# Tuning a minibinder against a bacterial DUF2513 protein

The surface covered on this bacterial DUF2513 domain-containing protein was a mixed one: a strand with exposed leucine and phenylalanine side chains, the loops around it, and the start of a helix. A 90-residue minibinder lay across it, mainly using its second and fourth helices.

Target: MKRDMDLIRKILFKIEEEFPAGQLLLHCINIEGYDMETVADHCQLMYESGLINDYRPTRGGKGASVLFYSIGNLTNEGYDLLDKIREDTIWNNTKTTITEKGLPLVIDVIKDVSSTIISSMVEGVIKGVKP

Starting binder: NKYDSDEEFEKKLTKRVDKLIEAVANGDKGLSDAMGNLVQEMFKYKKRLKAVRKIIKKGMKKLAKVAGDKSEVKDVQDALEEALDMMENQ

All the structures and binding effects here came from computation, and none was measured. Every swap was made in the binder, and each step was compared with the parent sequence, meaning the best design up to that point.

## 1. Positions 79 and 86

Swapping A to T at position 79 and M to Y at position 86 was predicted to impair binding severely. In helix 4 of the parent, A79 sat against target L67 and F68, and M86 against target H27 and F68. The variant had no reliable docking arrangement. Extra bulk around F68 may have been to blame, though neither swap was tested alone.

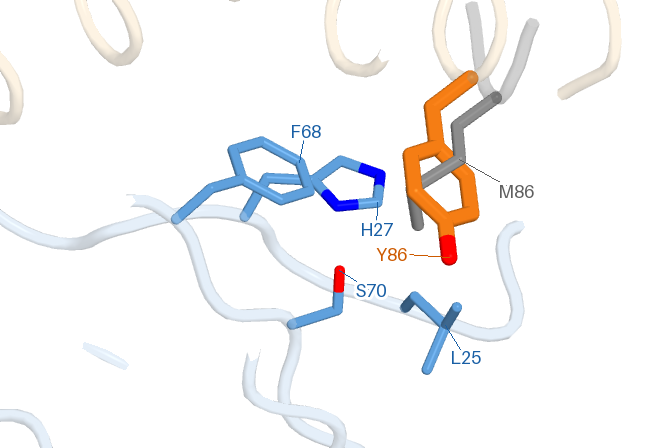
M to Y at position 86 beside target H27 and F68, with the old side chain gray, the new one orange and target residues blue. Here and below, any dashes link polar atoms that lie close in one sampled model; only those that persist from model to model count as bonds in the text.

## 2. Positions 33 and 39

The variant with D to Q at position 33 and V to I at position 39 was expected to bind worse. Both sites were in helix 2. Q33 kept the hydrogen bond to the target's M36 backbone but lost contact with target D35, while I39 met target C28 and F68 just as valine had. Binder Q40 gained a bond to the C28 backbone, evidently too little to compensate.

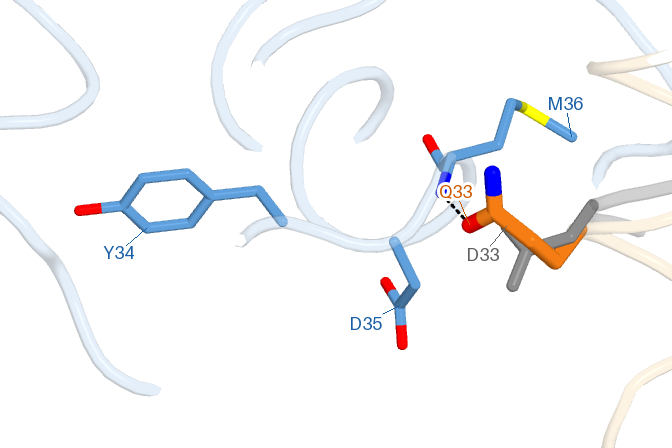
D to Q at position 33, with target Y34, D35 and M36.

## 3. Position 43

With F to L at position 43, the interface was predicted to bind far worse. F43, in helix 2, had rested against target H27, and with leucine the binder could not be placed with confidence. Leucine is hydrophobic too, so the broad, flat ring probably mattered.

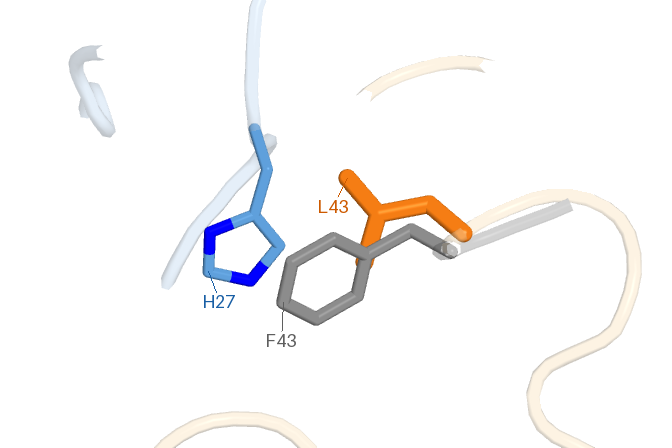
F to L at position 43 near target H27, overlaid on the parent's pose.

## 4. Position 43

Swapping F to E at position 43 drastically weakened the computed binding. No dependable complex emerged. A flexible, charged side chain that is costly to strip of water was presumably a poor substitute for the ring against target H27.

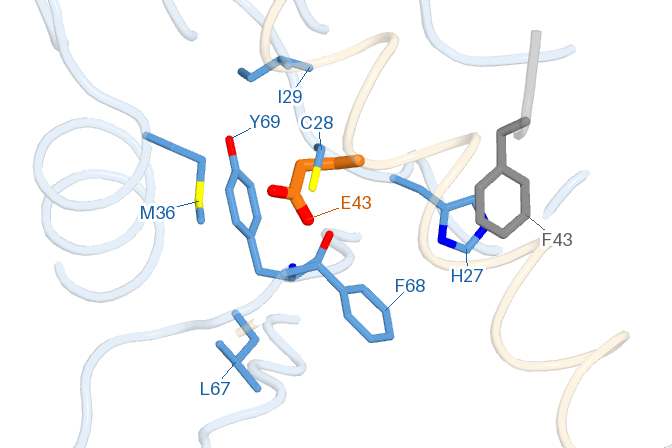
F to E at position 43, overlaid on the parent's pose, with target H27, C28 and F68.

## 5. Positions 32 and 90

The variant with S to K at position 32 and Q to D at position 90 was predicted to bind less well. In helix 2, K32 traded serine's hydrogen bond to the target's V66 backbone for contact with target M36 and a salt bridge to E37. Binder Q40 again reached the C28 backbone. At the C terminus, however, the shorter D90 gave up glutamine's hydrogen bonds to target Q23, H27 and the L25 backbone, which may have outweighed those gains.

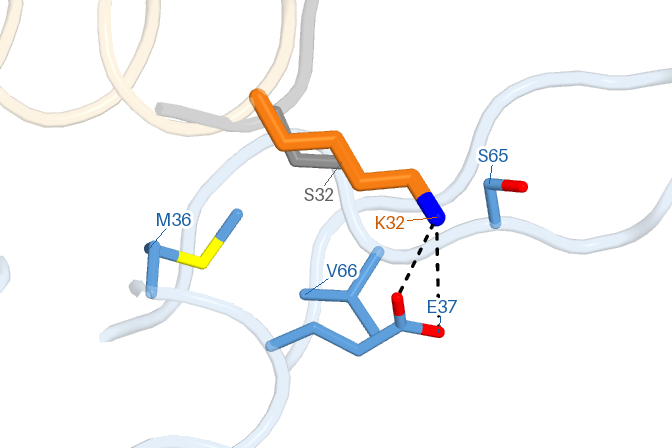
S to K at position 32, with target M36, E37 and V66.

## 6. Positions 82 and 83

With E to D at position 82 and A to K at position 83, modelled binding fell sharply. Both original helix 4 residues had touched target F68, and E82 had also hydrogen-bonded to target T58. The variant found no convincing pose. A long, charged lysine in alanine's space beside F68 was a plausible cause, but the shortened acid could also have contributed.

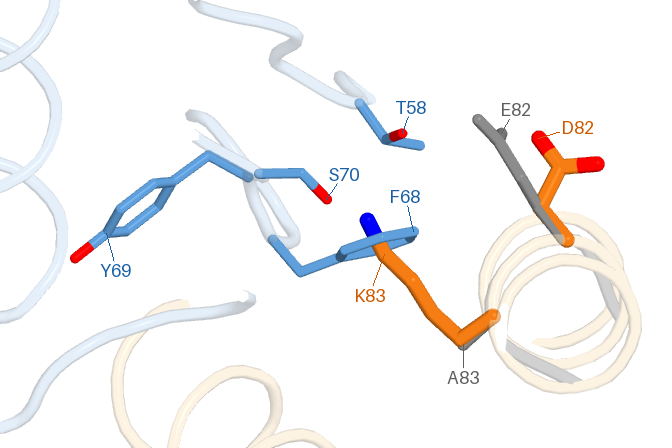
E to D at position 82 and A to K at position 83, overlaid on the parent's pose near target T58 and F68.

## 7. Position 86

Swapping M to Q at position 86 was expected to impair binding. Glutamine hydrogen-bonded to target H27 and S70, and binder Q40 picked up the C28 backbone. However, methionine's contact with target F68 disappeared, as did the bond from binder E82 to target T58. The new polar contacts apparently did not repay those losses.

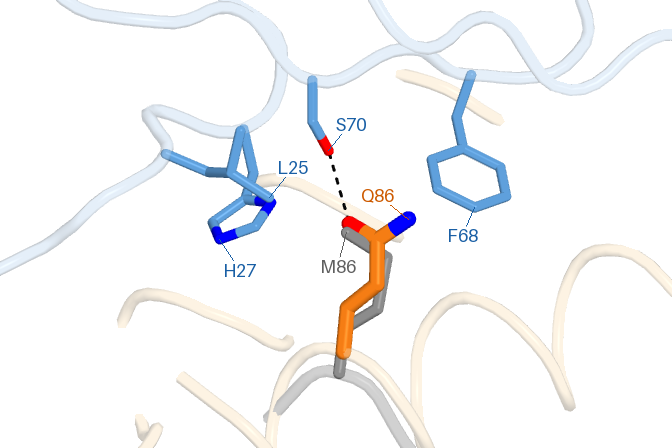
M to Q at position 86, with target H27, F68 and S70.

## 8. Positions 35 and 76

The variant with M to L at position 35 and V to I at position 76 was predicted to bind much worse. M35 in helix 2 had leaned on target L67, which V76 in helix 4 only grazed. Conservative as the swaps looked, the docking became uncertain. Added branching or bulk may have disturbed the fit around L67.

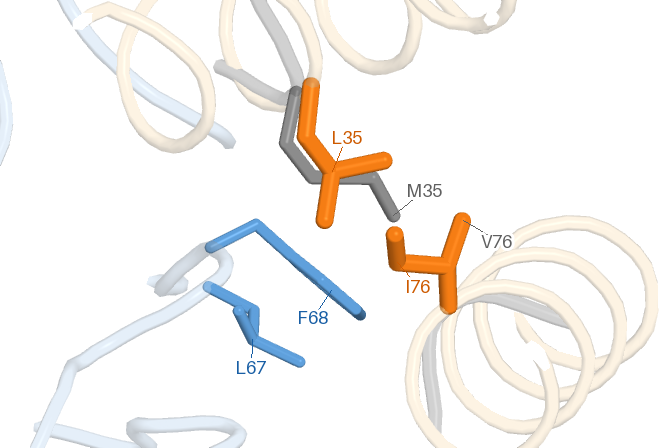
M to L at position 35 and V to I at position 76, with target L67 and F68.

## 9. Positions 43 and 86

With F to P at position 43 and M to Q at position 86, the interface was expected to bind far worse. No trustworthy pose remained. Q86 alone had been less damaging in step 7, which pointed to the proline: it removed the ring facing target H27, and it tends to disrupt helices.

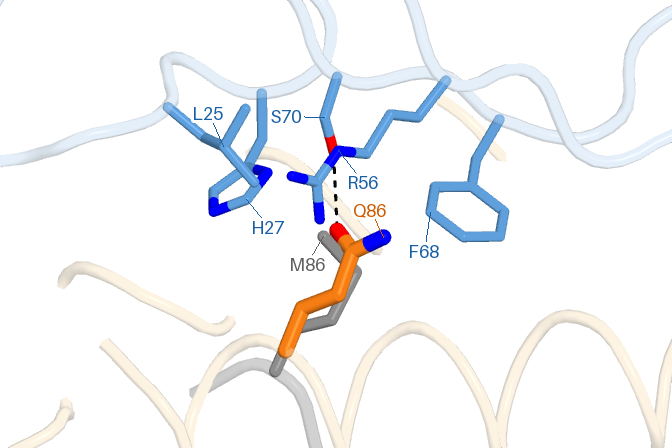
M to Q at position 86, with target L25, H27, F68 and S70.

## 10. Positions 43 and 90

Swapping F to W at position 43 and Q to M at position 90 was predicted to reduce binding. Tryptophan stayed against target H27 and the complex held together, consistent with a need for a large aromatic there. M90 touched target L25 but could not reproduce glutamine's hydrogen bonds, and binder K46 lost its bond to target Q23. The cost could not be divided between the swaps.

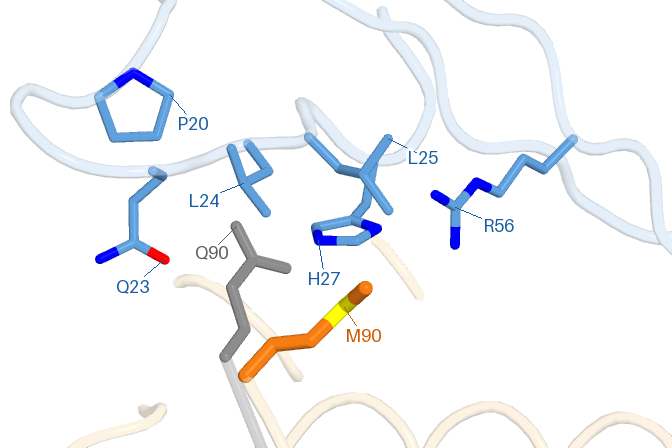
Q to M at position 90, with target Q23, L25 and H27.

## 11. Position 36

The variant with G to I at position 36 was modelled as binding far more weakly. This helix 2 glycine had lain just within reach of target C28, M36 and L67, and with isoleucine the binder had no credible placement. Glycine's lack of a side chain probably let the helix approach closely.

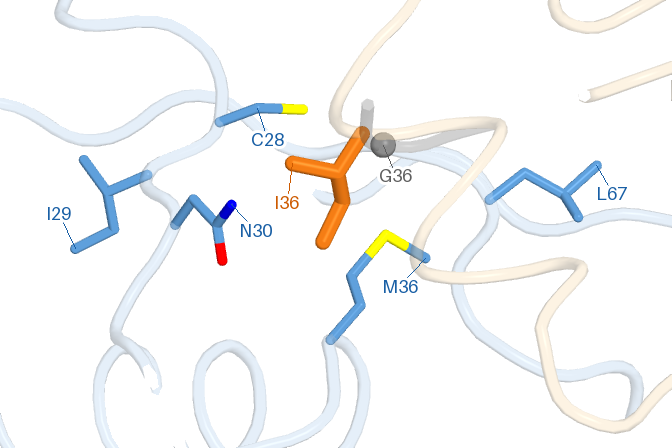
G to I at position 36, with target C28, M36 and L67.

## 12. Position 33

With D to K at position 33, the interface was predicted to bind worse. Lysine might have seemed a natural partner for target D35, but it made no lasting target contact, although binder Q40 gained its bond to the C28 backbone. Aspartate had accepted a hydrogen bond from the target's M36 backbone at the start of a helix, a setting that generally suits a short acid.

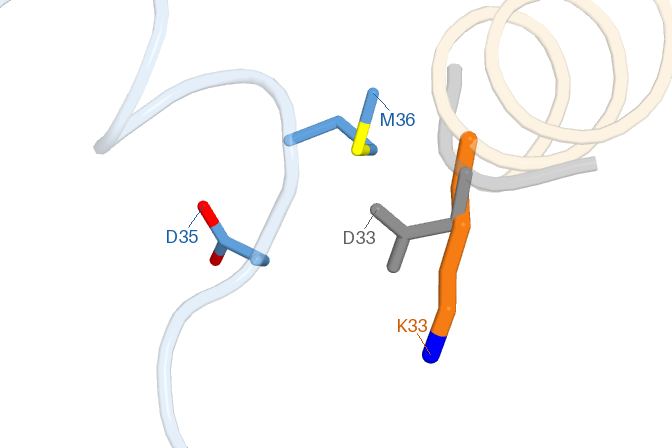
D to K at position 33, with target D35 and M36.

## 13. Position 46

Swapping K to R at position 46 made little difference to the computed binding, and the parent sequence was kept. Lysine, in a binder loop, had hydrogen-bonded to target Q23, whereas arginine only brushed it. That peripheral bond seemed to contribute little.

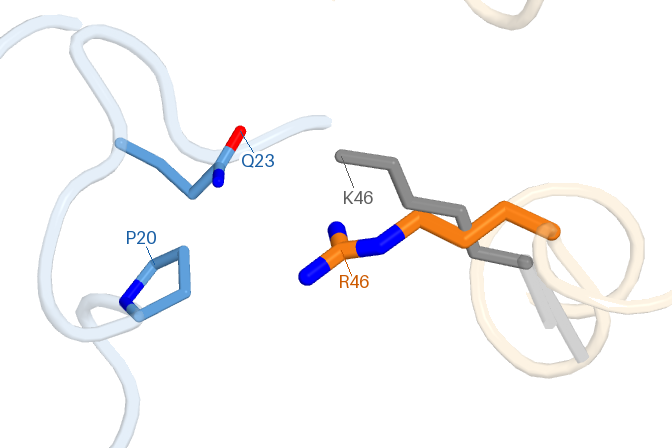
K to R at position 46, with target P20 and Q23.

## 14. Position 43

The variant with F to H at position 43 was expected to bind much worse. Histidine offered target H27 a ring, but a smaller and more polar one, and no well-defined complex resulted. Together with the earlier swaps, this suggested that the site needed both aromatic shape and a large hydrophobic face.

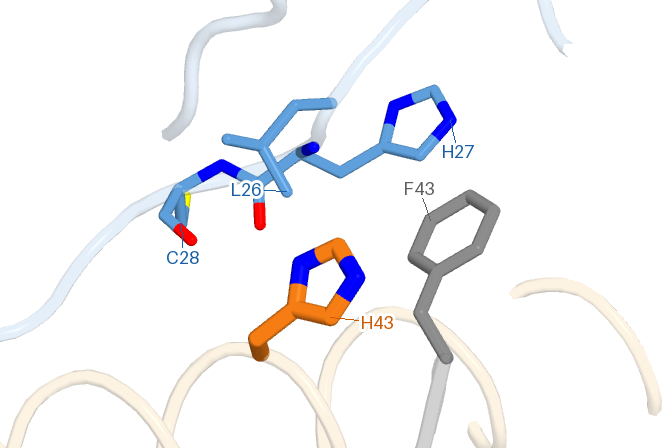
F to H at position 43, overlaid on the parent's pose, with target L26, H27 and C28.

## 15. Positions 40 and 82

With Q to E at position 40 and E to I at position 82, the interface was predicted to bind better, and this became the parent sequence. In helix 2, E40 settled against target C28, which glutamine had only skimmed, though it also came near the like-charged target E18. I82 lost the hydrogen bond to target T58 but gave F68 a nonpolar neighbor. Better packing may have outweighed the repulsion, though neither swap could be credited individually.

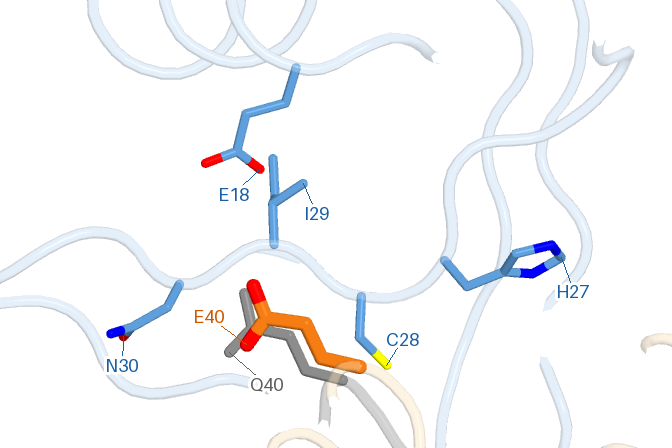
Q to E at position 40, with target E18, C28 and N30.

## 16. Position 40

Swapping E to N at position 40 was predicted to improve binding, and it was carried forward. Asparagine kept the contact with target C28, removed the negative charge near target E18, and hydrogen-bonded to the backbone of target H27 and C28. A short, neutral amide, able to both donate and accept hydrogen bonds, seemed well matched to this loop.

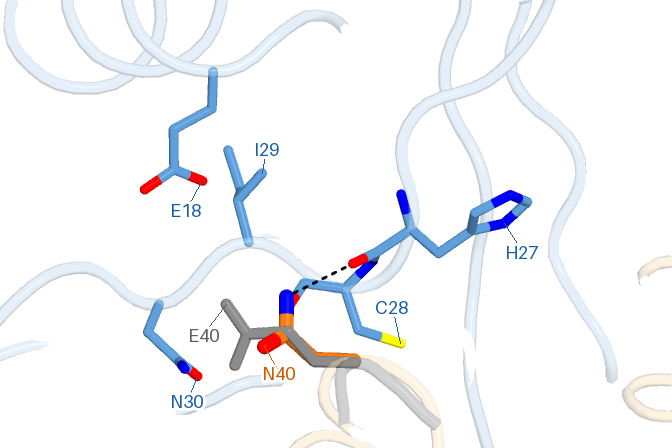
E to N at position 40, with target E18, H27 and C28.

## 17. Positions 32 and 86

The variant with S to F at position 32 and M to E at position 86 was expected to bind better, and it became the new parent. Serine had by then been hydrogen-bonding to target E37. Phenylalanine instead nestled among target M36, E37, A40, V66, L67 and Y69, a largely hydrophobic pocket. E86 gave up methionine's hold on target F68 and hardly engaged the surface.

Elsewhere, binder M35 reached target F68, N40 bonded to target N30, I82 shifted from F68 to T58, and D33 left target D35. Filling the pocket looked like the main benefit, although the swaps were not tested separately.

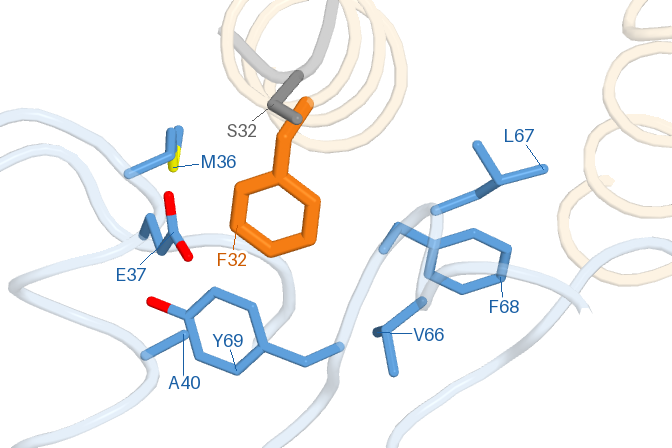
S to F at position 32, with target M36, E37, A40, V66, L67 and Y69.

## 18. Position 32

With F to H at position 32, predicted binding dropped steeply. Histidine hydrogen-bonded to target E37 and the V66 backbone but no longer lay against M36, A40, L67 or Y69. Binder L31, M35 and N40 also lost contacts, with target L67, F68 and N30 respectively, and gains at binder D33, I82 and E86 did not make up the difference. This single swap supported the idea that hydrophobic burial was what made F32 valuable.

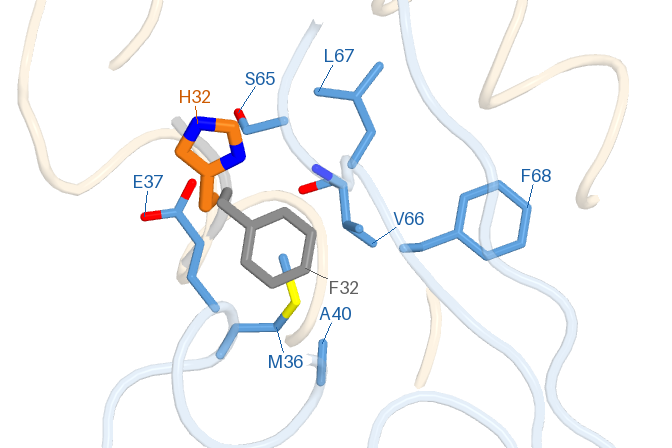
F to H at position 32, with target M36, E37, A40, V66 and L67.

## 19. Positions 33 and 40

Swapping D to W at position 33 and N to T at position 40 was predicted to damage binding badly. The parent had used D33 to bond to the target's M36 backbone, and N40 to bond to target H27, C28 and N30. The variant's placement was unreliable. Bulky tryptophan and shorter, branched threonine were both unlikely to preserve those bonds, so either could have been responsible.

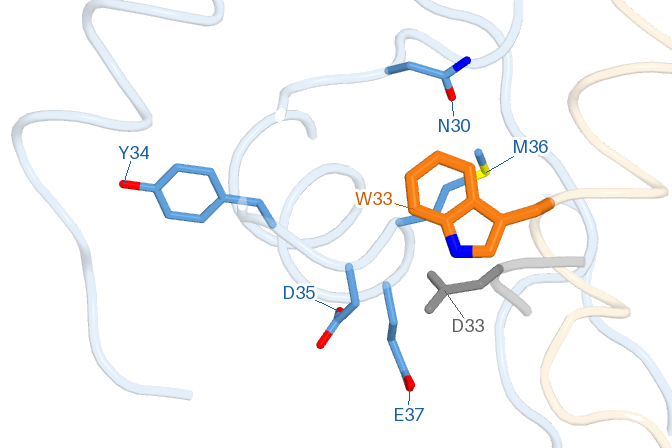
D to W at position 33, with target D35, M36 and E37.

## The final design and what the target wanted

The best design came from step 17 and differed from the start by F32, N40, I82 and E86. It had a confidently modelled interface and was predicted to bind far better than the starting binder.

Final binder: NKYDSDEEFEKKLTKRVDKLIEAVANGDKGLFDAMGNLVNEMFKYKKRLKAVRKIIKKGMKKLAKVAGDKSEVKDVQDALEIALDEMENQ

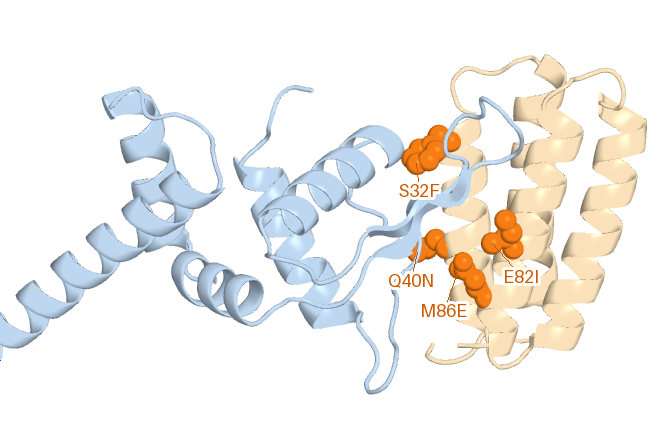
The final complex, with the target pale blue, the binder pale orange and the changed side chains as orange spheres.

The predictions favored a hydrophobic center with well-placed hydrogen bonds around it. On the binder, that meant phenylalanine at 32 in the pocket by target M36, L67 and Y69, and phenylalanine at 43 against target H27. Binder L31, M35, V39, A79 and A83 covered target L67 and F68, while glycine at 36 appeared to allow a close approach.

The favored polar anchors were aspartate at 33 for the target's M36 backbone, asparagine at 40 for the H27 to N30 loop and, less certainly, glutamine at 90 for Q23 and L25. Position 46 tolerated lysine or arginine. I82 and E86 each arrived with another swap, so their own value remained unknown.

The predictions argued against histidine in place of either key phenylalanine, non-aromatic residues at 43, lysine at 33 and an acid at 40 near target E18. They also disfavored bulk at 36 and, on the evidence of paired swaps only, at 79 and 83.